The target is an AlpA family phage regulatory protein from Chromobacterium violaceum.

Target sequence: MPPHVITLPETGYIRQPLLVGEAKSGKPGILPFSVSTLWRRVRAGTFPAPIKLSDRVTAWKAEDIREWLDSQNRAA

Starting nanobody, numbered sequentially along the chain: QVQLQESGGGLVQAGGSLRLSCAASERNPNLFMMGWFRQGPGKEREFAAAINWKGGGTYYADSVKGRFTISRDNDKNTVYLQMNSLKPDDTAVYYCAAVLLLLDKVKNTPILIYYWGQGTQVTVSS

All structures and outcomes here are computed predictions, untested by experiment.

Trial 1 edits the binder's phenylalanine 32 to serine and leucine 112 to asparagine. In the starting baseline, Phe32 (CDR1) touches target Leu69, Gln72 and Asn73, while Leu112 (CDR3) touches target Ile30 and pairs backbones with Ile6. Predicted binding deteriorates sharply. No reliable pose emerges, possibly because both edits remove hydrophobic surface.

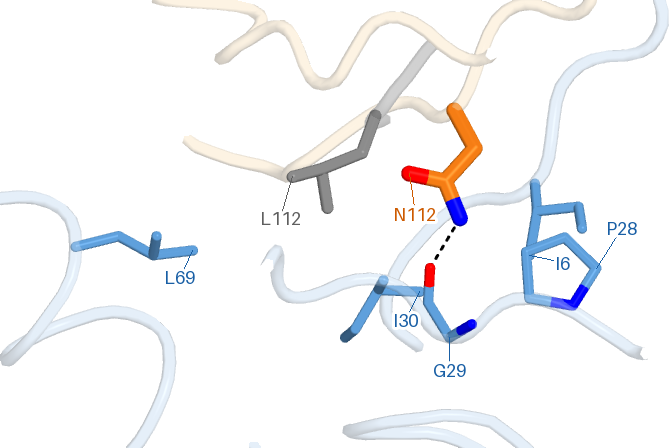
Leucine 112 (gray, old) to asparagine (orange, new), beside target Ile6 and Ile30 (blue). Dashes in these pictures mark polar contacts in a single prediction; the text goes by what most predictions agree on, which may be fewer bonds.

Trial 2 changes tyrosine 59 to serine and tyrosine 114 to isoleucine. Tyr59 (CDR2) touches target Phe33 and Arg41 and hydrogen-bonds to Gln72; Tyr114 (CDR3) meets target Ile6, Pro28, Gly29 and Pro32. Modelled affinity comes out behind the baseline. Ser59 hydrogen-bonds to target Arg41 and Ile114 touches His4 and Ile30, apparently poor compensation for two rings.

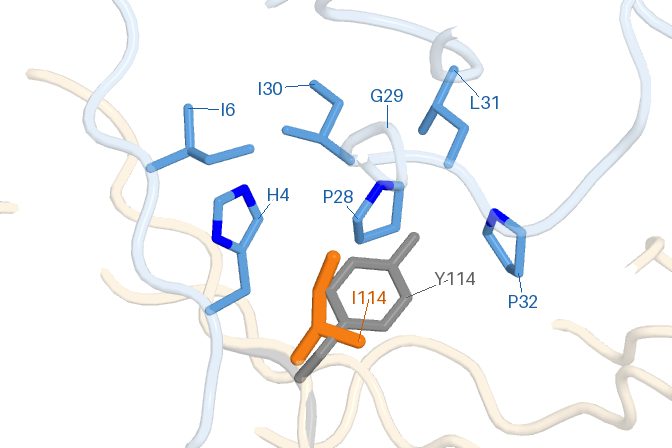
Tyrosine 114 to isoleucine, near target His4, Pro28 and Pro32.

Trial 3 changes glycine 56 to alanine, in CDR2 at the edge of target Ala76, and tyrosine 114 to tryptophan, against the target's Pro28–Pro32 loop. The predicted call is about even, so the baseline stays. Ala56 makes little contact, while Trp114 keeps both prolines and the hydrogen bond to target Gly29, suggesting that another aromatic donor fits.

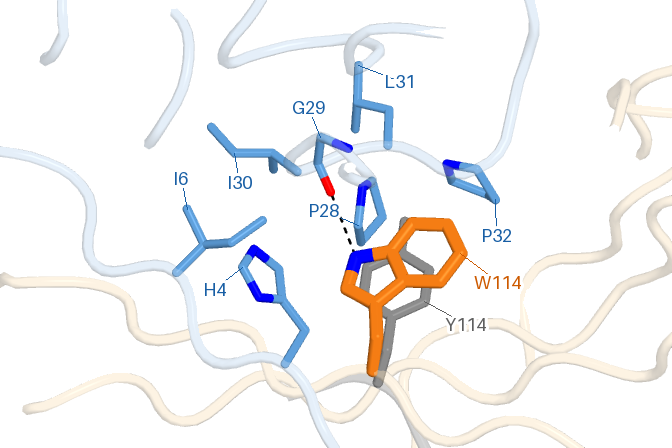
Tyrosine 114 to tryptophan, near target Pro28, Gly29 and Pro32.

Trial 4 changes phenylalanine 32 to leucine and asparagine 52 to threonine. Phe32 lies against the target helix carrying Gln72, to which Asn52 (CDR2) hydrogen-bonds. Bearing both, the binder is predicted to bind more strongly and becomes the baseline. Leu32 keeps target Gln72 and Asn73, and binder Thr52 and Met33 now rest against Gln72. The pair may seat this helix better.

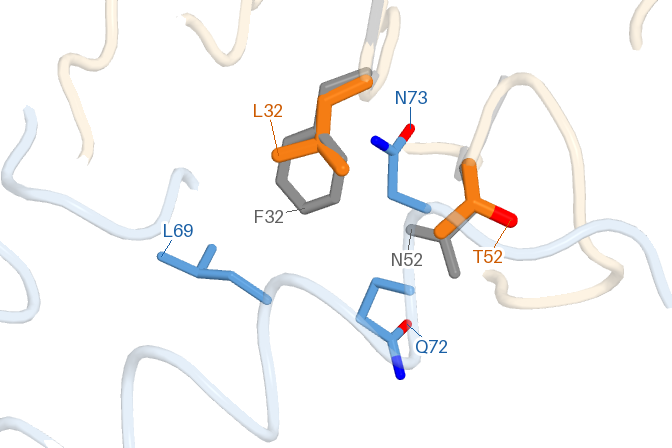
Phenylalanine 32 to leucine and asparagine 52 to threonine, near target Gln72 and Asn73.

Trial 5 changes tyrosine 59 to glutamate and isoleucine 113 to leucine. Tyr59 here also touches target Trp68; Ile113 (CDR3) touches target Val5. The pair seems to hurt predicted binding badly. Glu59 forms a salt bridge with target Arg41 but loses Trp68 and Gln72, while Leu113 adds target Pro3. Charge may be a poor substitute for the ring.

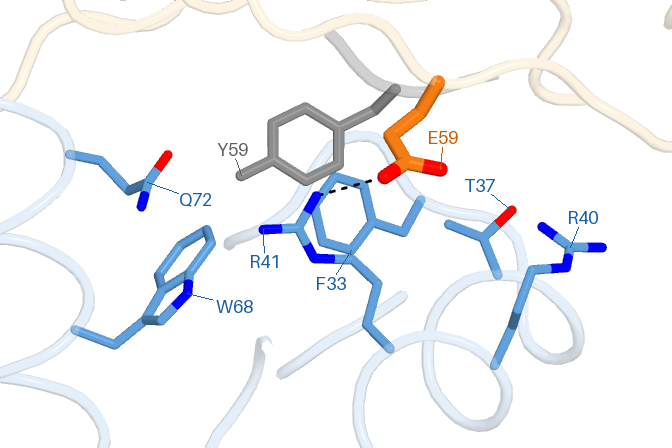
Tyrosine 59 to glutamate, near target Arg41, Trp68 and Gln72.

Trial 6 changes tyrosine 59 to threonine, against target Phe33 and Trp68, and leucine 112 to methionine, against target Ile30. Computed binding deteriorates. Met112 adds target Leu69, but Thr59, though hydrogen-bonded to target Arg41, seems too short to reach Trp68 and Gln72.

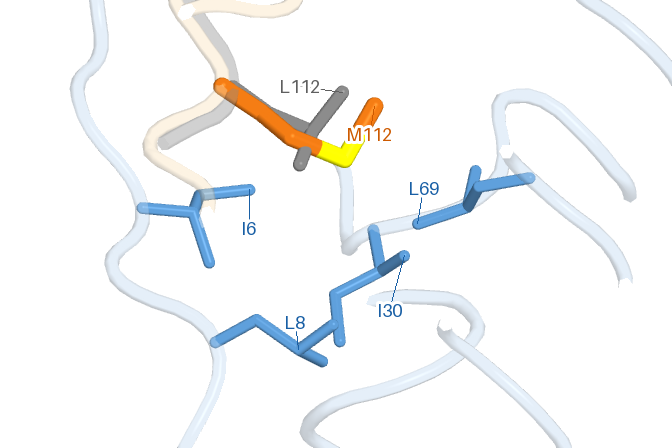
Leucine 112 to methionine, near target Ile30 and Leu69.

Trial 7 changes asparagine 108 to tyrosine and threonine 109 to methionine in CDR3. Asn108 grazes target Arg66, and Thr109 touches target Glu10. Predicted affinity falls behind the baseline. Tyr108 stays marginal and Met109 keeps the same partner, so the contacts do not explain the loss.

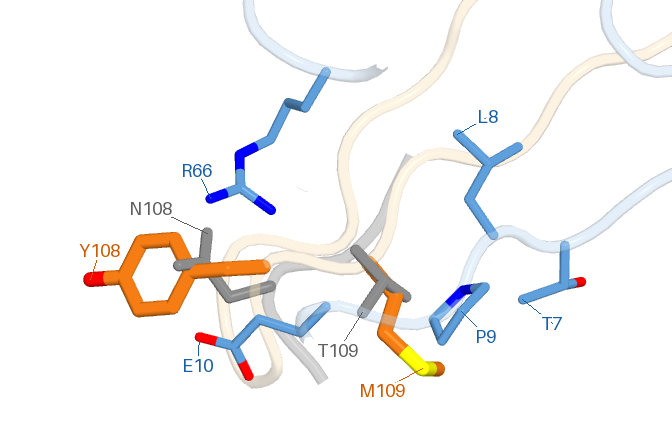
Asparagine 108 to tyrosine and threonine 109 to methionine, near target Glu10 and Arg66.

Trial 8 changes tyrosine 114 to glutamine and tyrosine 115 to methionine. The first ring covers target His4, Pro28 and Pro32, the second target Pro3. The computed call is worse. Met115 keeps its partner, and Gln114 still hydrogen-bonds to target Gly29 but loses the packing, suggesting that hydrogen bonding alone is insufficient.

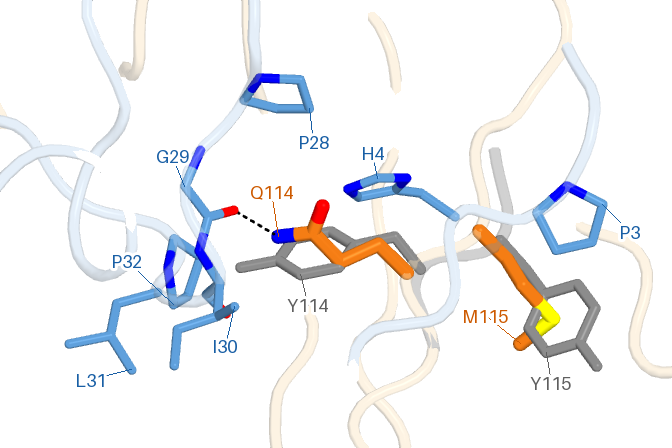
Tyrosine 114 to glutamine and tyrosine 115 to methionine, near target Pro3, Pro28 and Pro32.

Trial 9 changes methionine 33 to phenylalanine and leucine 112 to valine. Met33 (CDR1) touches target Pro32 and Gln72; Leu112 touches target Ile30. With these edits, the binder is expected to bind more strongly and becomes the baseline. Its Phe33 spans target Pro32 and Trp68, while Val112 keeps leucine's contacts. Aromatic packing, valine's preference for strands, or both may help.

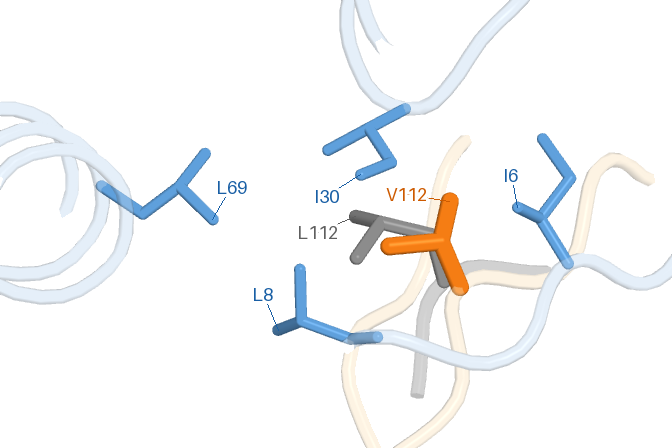
Leucine 112 to valine, near target Ile6 and Ile30.

Trial 10 changes phenylalanine 33 to leucine, against target Pro32 and Trp68, and isoleucine 111 to tyrosine, in CDR3 against target Val5 and Ile6. This seems to hurt modelled binding. Leu33 loses target Trp68 and Tyr111 shifts to target Thr7; either loss of hydrophobic contact could be responsible.

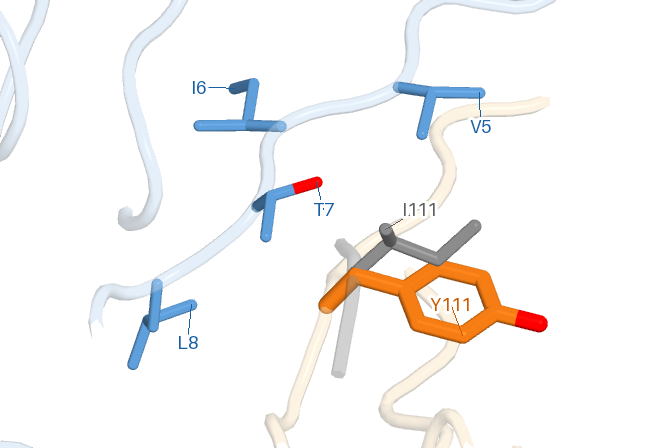
Isoleucine 111 to tyrosine, near target Val5, Ile6 and Thr7.

Trial 11 changes phenylalanine 33 to leucine, against target Pro32 and Trp68, and threonine 52 to asparagine, against target Gln72. Predicted binding deteriorates. Asn52 regains its hydrogen bond, but Leu33 again misses target Trp68. The repetition suggests the ring matters, though neither trial isolates it.

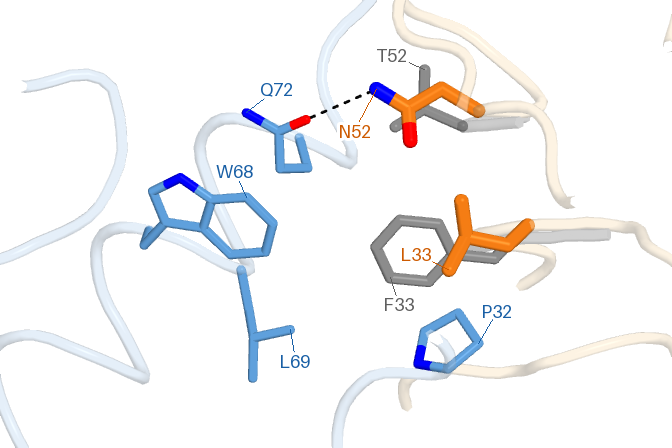
Phenylalanine 33 to leucine and threonine 52 to asparagine, near target Trp68 and Gln72.

Trial 12 changes leucine 101 to isoleucine and valine 112 to leucine. Leu101 (CDR3) only brushes target Leu8 and Arg66; Val112 touches target Ile30. Computed affinity trails the baseline. Ile101 reaches target Leu69, Leu112 keeps valine's partners, and binder Ile111 loses target Val5. The contacts offer no clear cause.

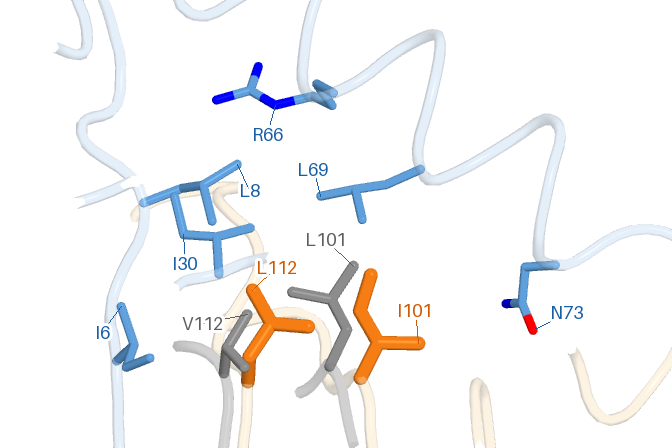
Leucine 101 to isoleucine and valine 112 to leucine, near target Ile30 and Leu69.

Trial 13 changes isoleucine 113 to tyrosine, against target Val5, and tyrosine 114 to isoleucine, against the target's Pro28–Pro32 loop. The predicted call is far worse. Tyr113 adds target Pro3, but Ile114 loses target Pro32 and hydrogen bonds to the Gly29 and Leu31 backbone, probably loosening its hold on the loop.

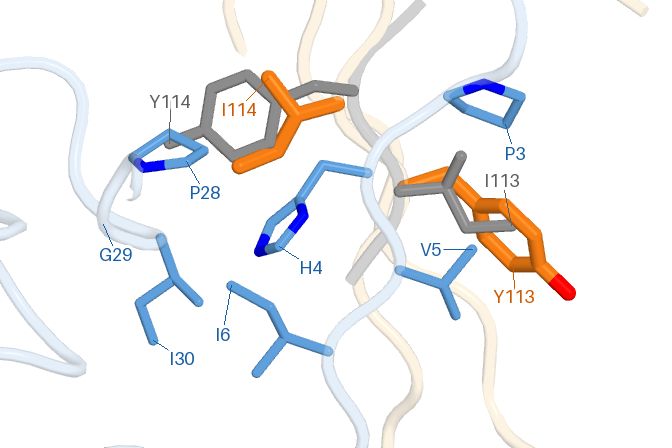
Isoleucine 113 to tyrosine and tyrosine 114 to isoleucine, near target Val5 and Pro28.

Trial 14 changes valine 112 to methionine and isoleucine 113 to tyrosine, where the old residues touch target Ile30 and Val5, respectively. So edited, the binder is predicted to bind far less strongly. Met112 adds target Leu8 and Leu69, and Tyr113 adds Pro3. These gains do not explain the drop; perhaps the strand prefers compact, beta-branched residues.

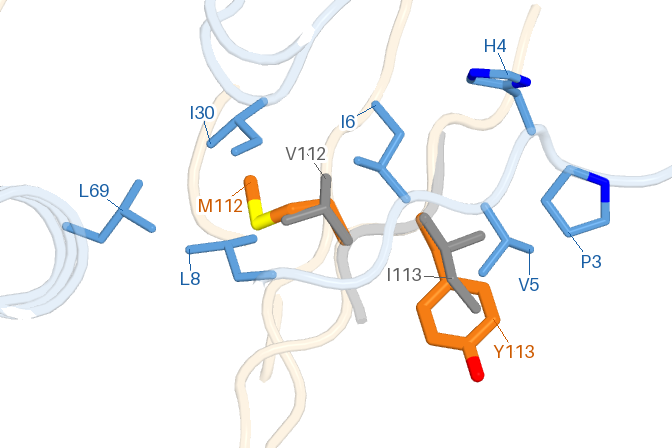
Valine 112 to methionine and isoleucine 113 to tyrosine, near target Val5 and Ile30.

Trial 15 changes leucine 32 to phenylalanine, against target Asn73, and tyrosine 59 to asparagine, among target Phe33, Thr37, Arg41, Trp68 and Gln72. The pair seems to hurt computed binding. Binder Phe32 moves to target Leu69. Asn59 hydrogen-bonds to target Arg41 and the Pro32 backbone, but losing Trp68 and Gln72 plausibly costs more.

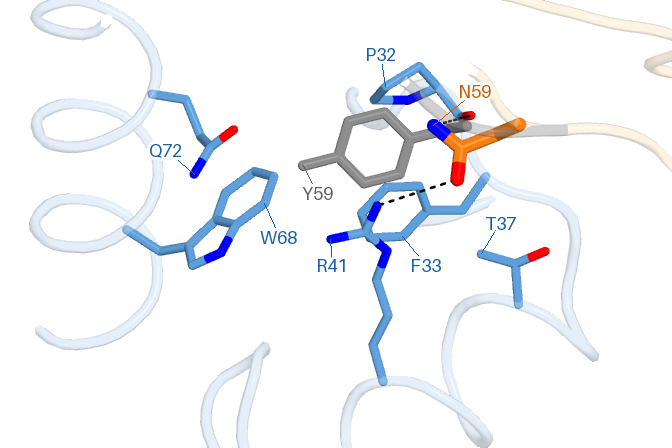
Tyrosine 59 to asparagine, near target Pro32, Arg41 and Trp68.

Trial 16 changes isoleucine 113 to glycine, against target Val5, and tyrosine 114 to isoleucine, against target His4, Pro28 and Pro32. Modelled binding deteriorates greatly. Gly113 merely grazes target His4, and Ile114 again lacks the hydrogen bonds to the loop. Glycine's flexibility may also weaken the strand.

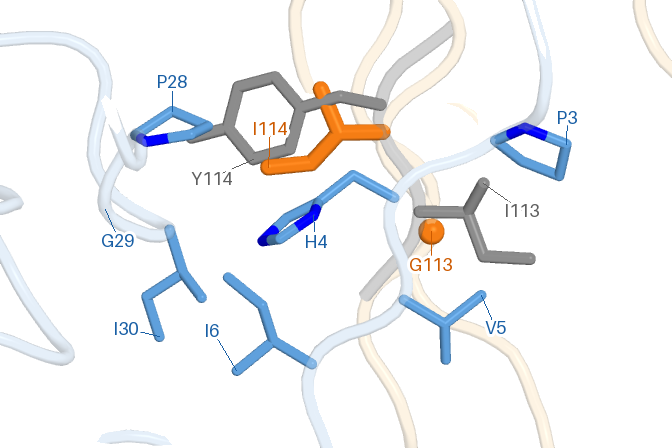
Isoleucine 113 to glycine and tyrosine 114 to isoleucine, near target His4, Val5 and Pro28.

Trial 17 changes proline 110 to leucine, in CDR3 against target Leu8 and Glu10, and tyrosine 114 to arginine, against the target's Pro28–Pro32 loop. Predicted affinity comes out far behind the baseline. Both keep their hydrogen bonds, but the Leu110 side chain turns to target Arg66 and Arg114 loses target Pro32. Lost rigidity and lost ring packing may both contribute.

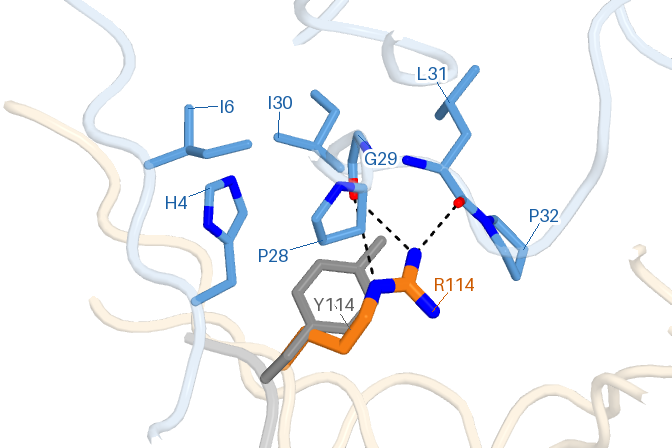
Tyrosine 114 to arginine, near target Pro28, Gly29 and Pro32.

Trial 18 changes tyrosine 59 to phenylalanine and tyrosine 114 to tryptophan. The first hydroxyl bonds to target Gln72, the second to target Gly29 and Leu31. The computed call is worse. Both rings keep much of their packing, but the bonds to Gln72 and Leu31 disappear. Since trial 3 tolerates Trp114, albeit on an earlier baseline, the missing Tyr59 hydroxyl is the likelier cause.

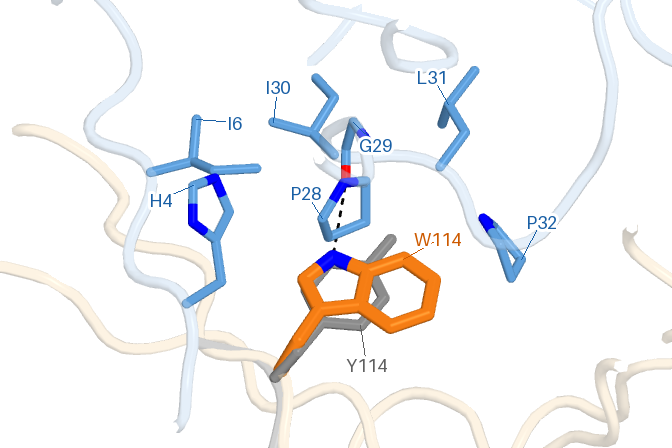
Tyrosine 114 to tryptophan, near target Pro28, Leu31 and Pro32.

The best design carries Leu32, Phe33, Thr52 and Val112 from trials 4 and 9, and is predicted to bind far better than the start.

Final sequence: QVQLQESGGGLVQAGGSLRLSCAASERNPNLLFMGWFRQGPGKEREFAAAITWKGGGTYYADSVKGRFTISRDNDKNTVYLQMNSLKPDDTAVYYCAAVLLLLDKVKNTPIVIYYWGQGTQVTVSS

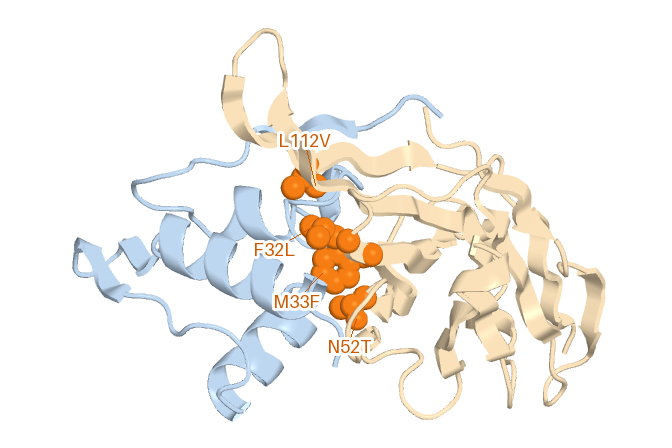
The final complex, with the target pale blue, the binder pale orange and changed side chains as orange spheres.

The predictions favor a CDR3 strand that pairs backbones with target His4, Ile6 and Leu8, with proline at binder position 110 and beta-branched hydrophobic residues at 111 to 113. Position 114 suits an aromatic hydrogen-bond donor covering target Pro28 and Pro32. Binder Phe33 and Tyr59 supply rings against target Trp68, with the tyrosine also bonding to Gln72, while leucine at 32 and threonine at 52 suit the same helix. Designs fare worse when they trade these rings for smaller or charged residues, enlarge position 112, or replace Ile113, even when new contacts appear. Because all edits come in pairs, each single-position preference remains an inference.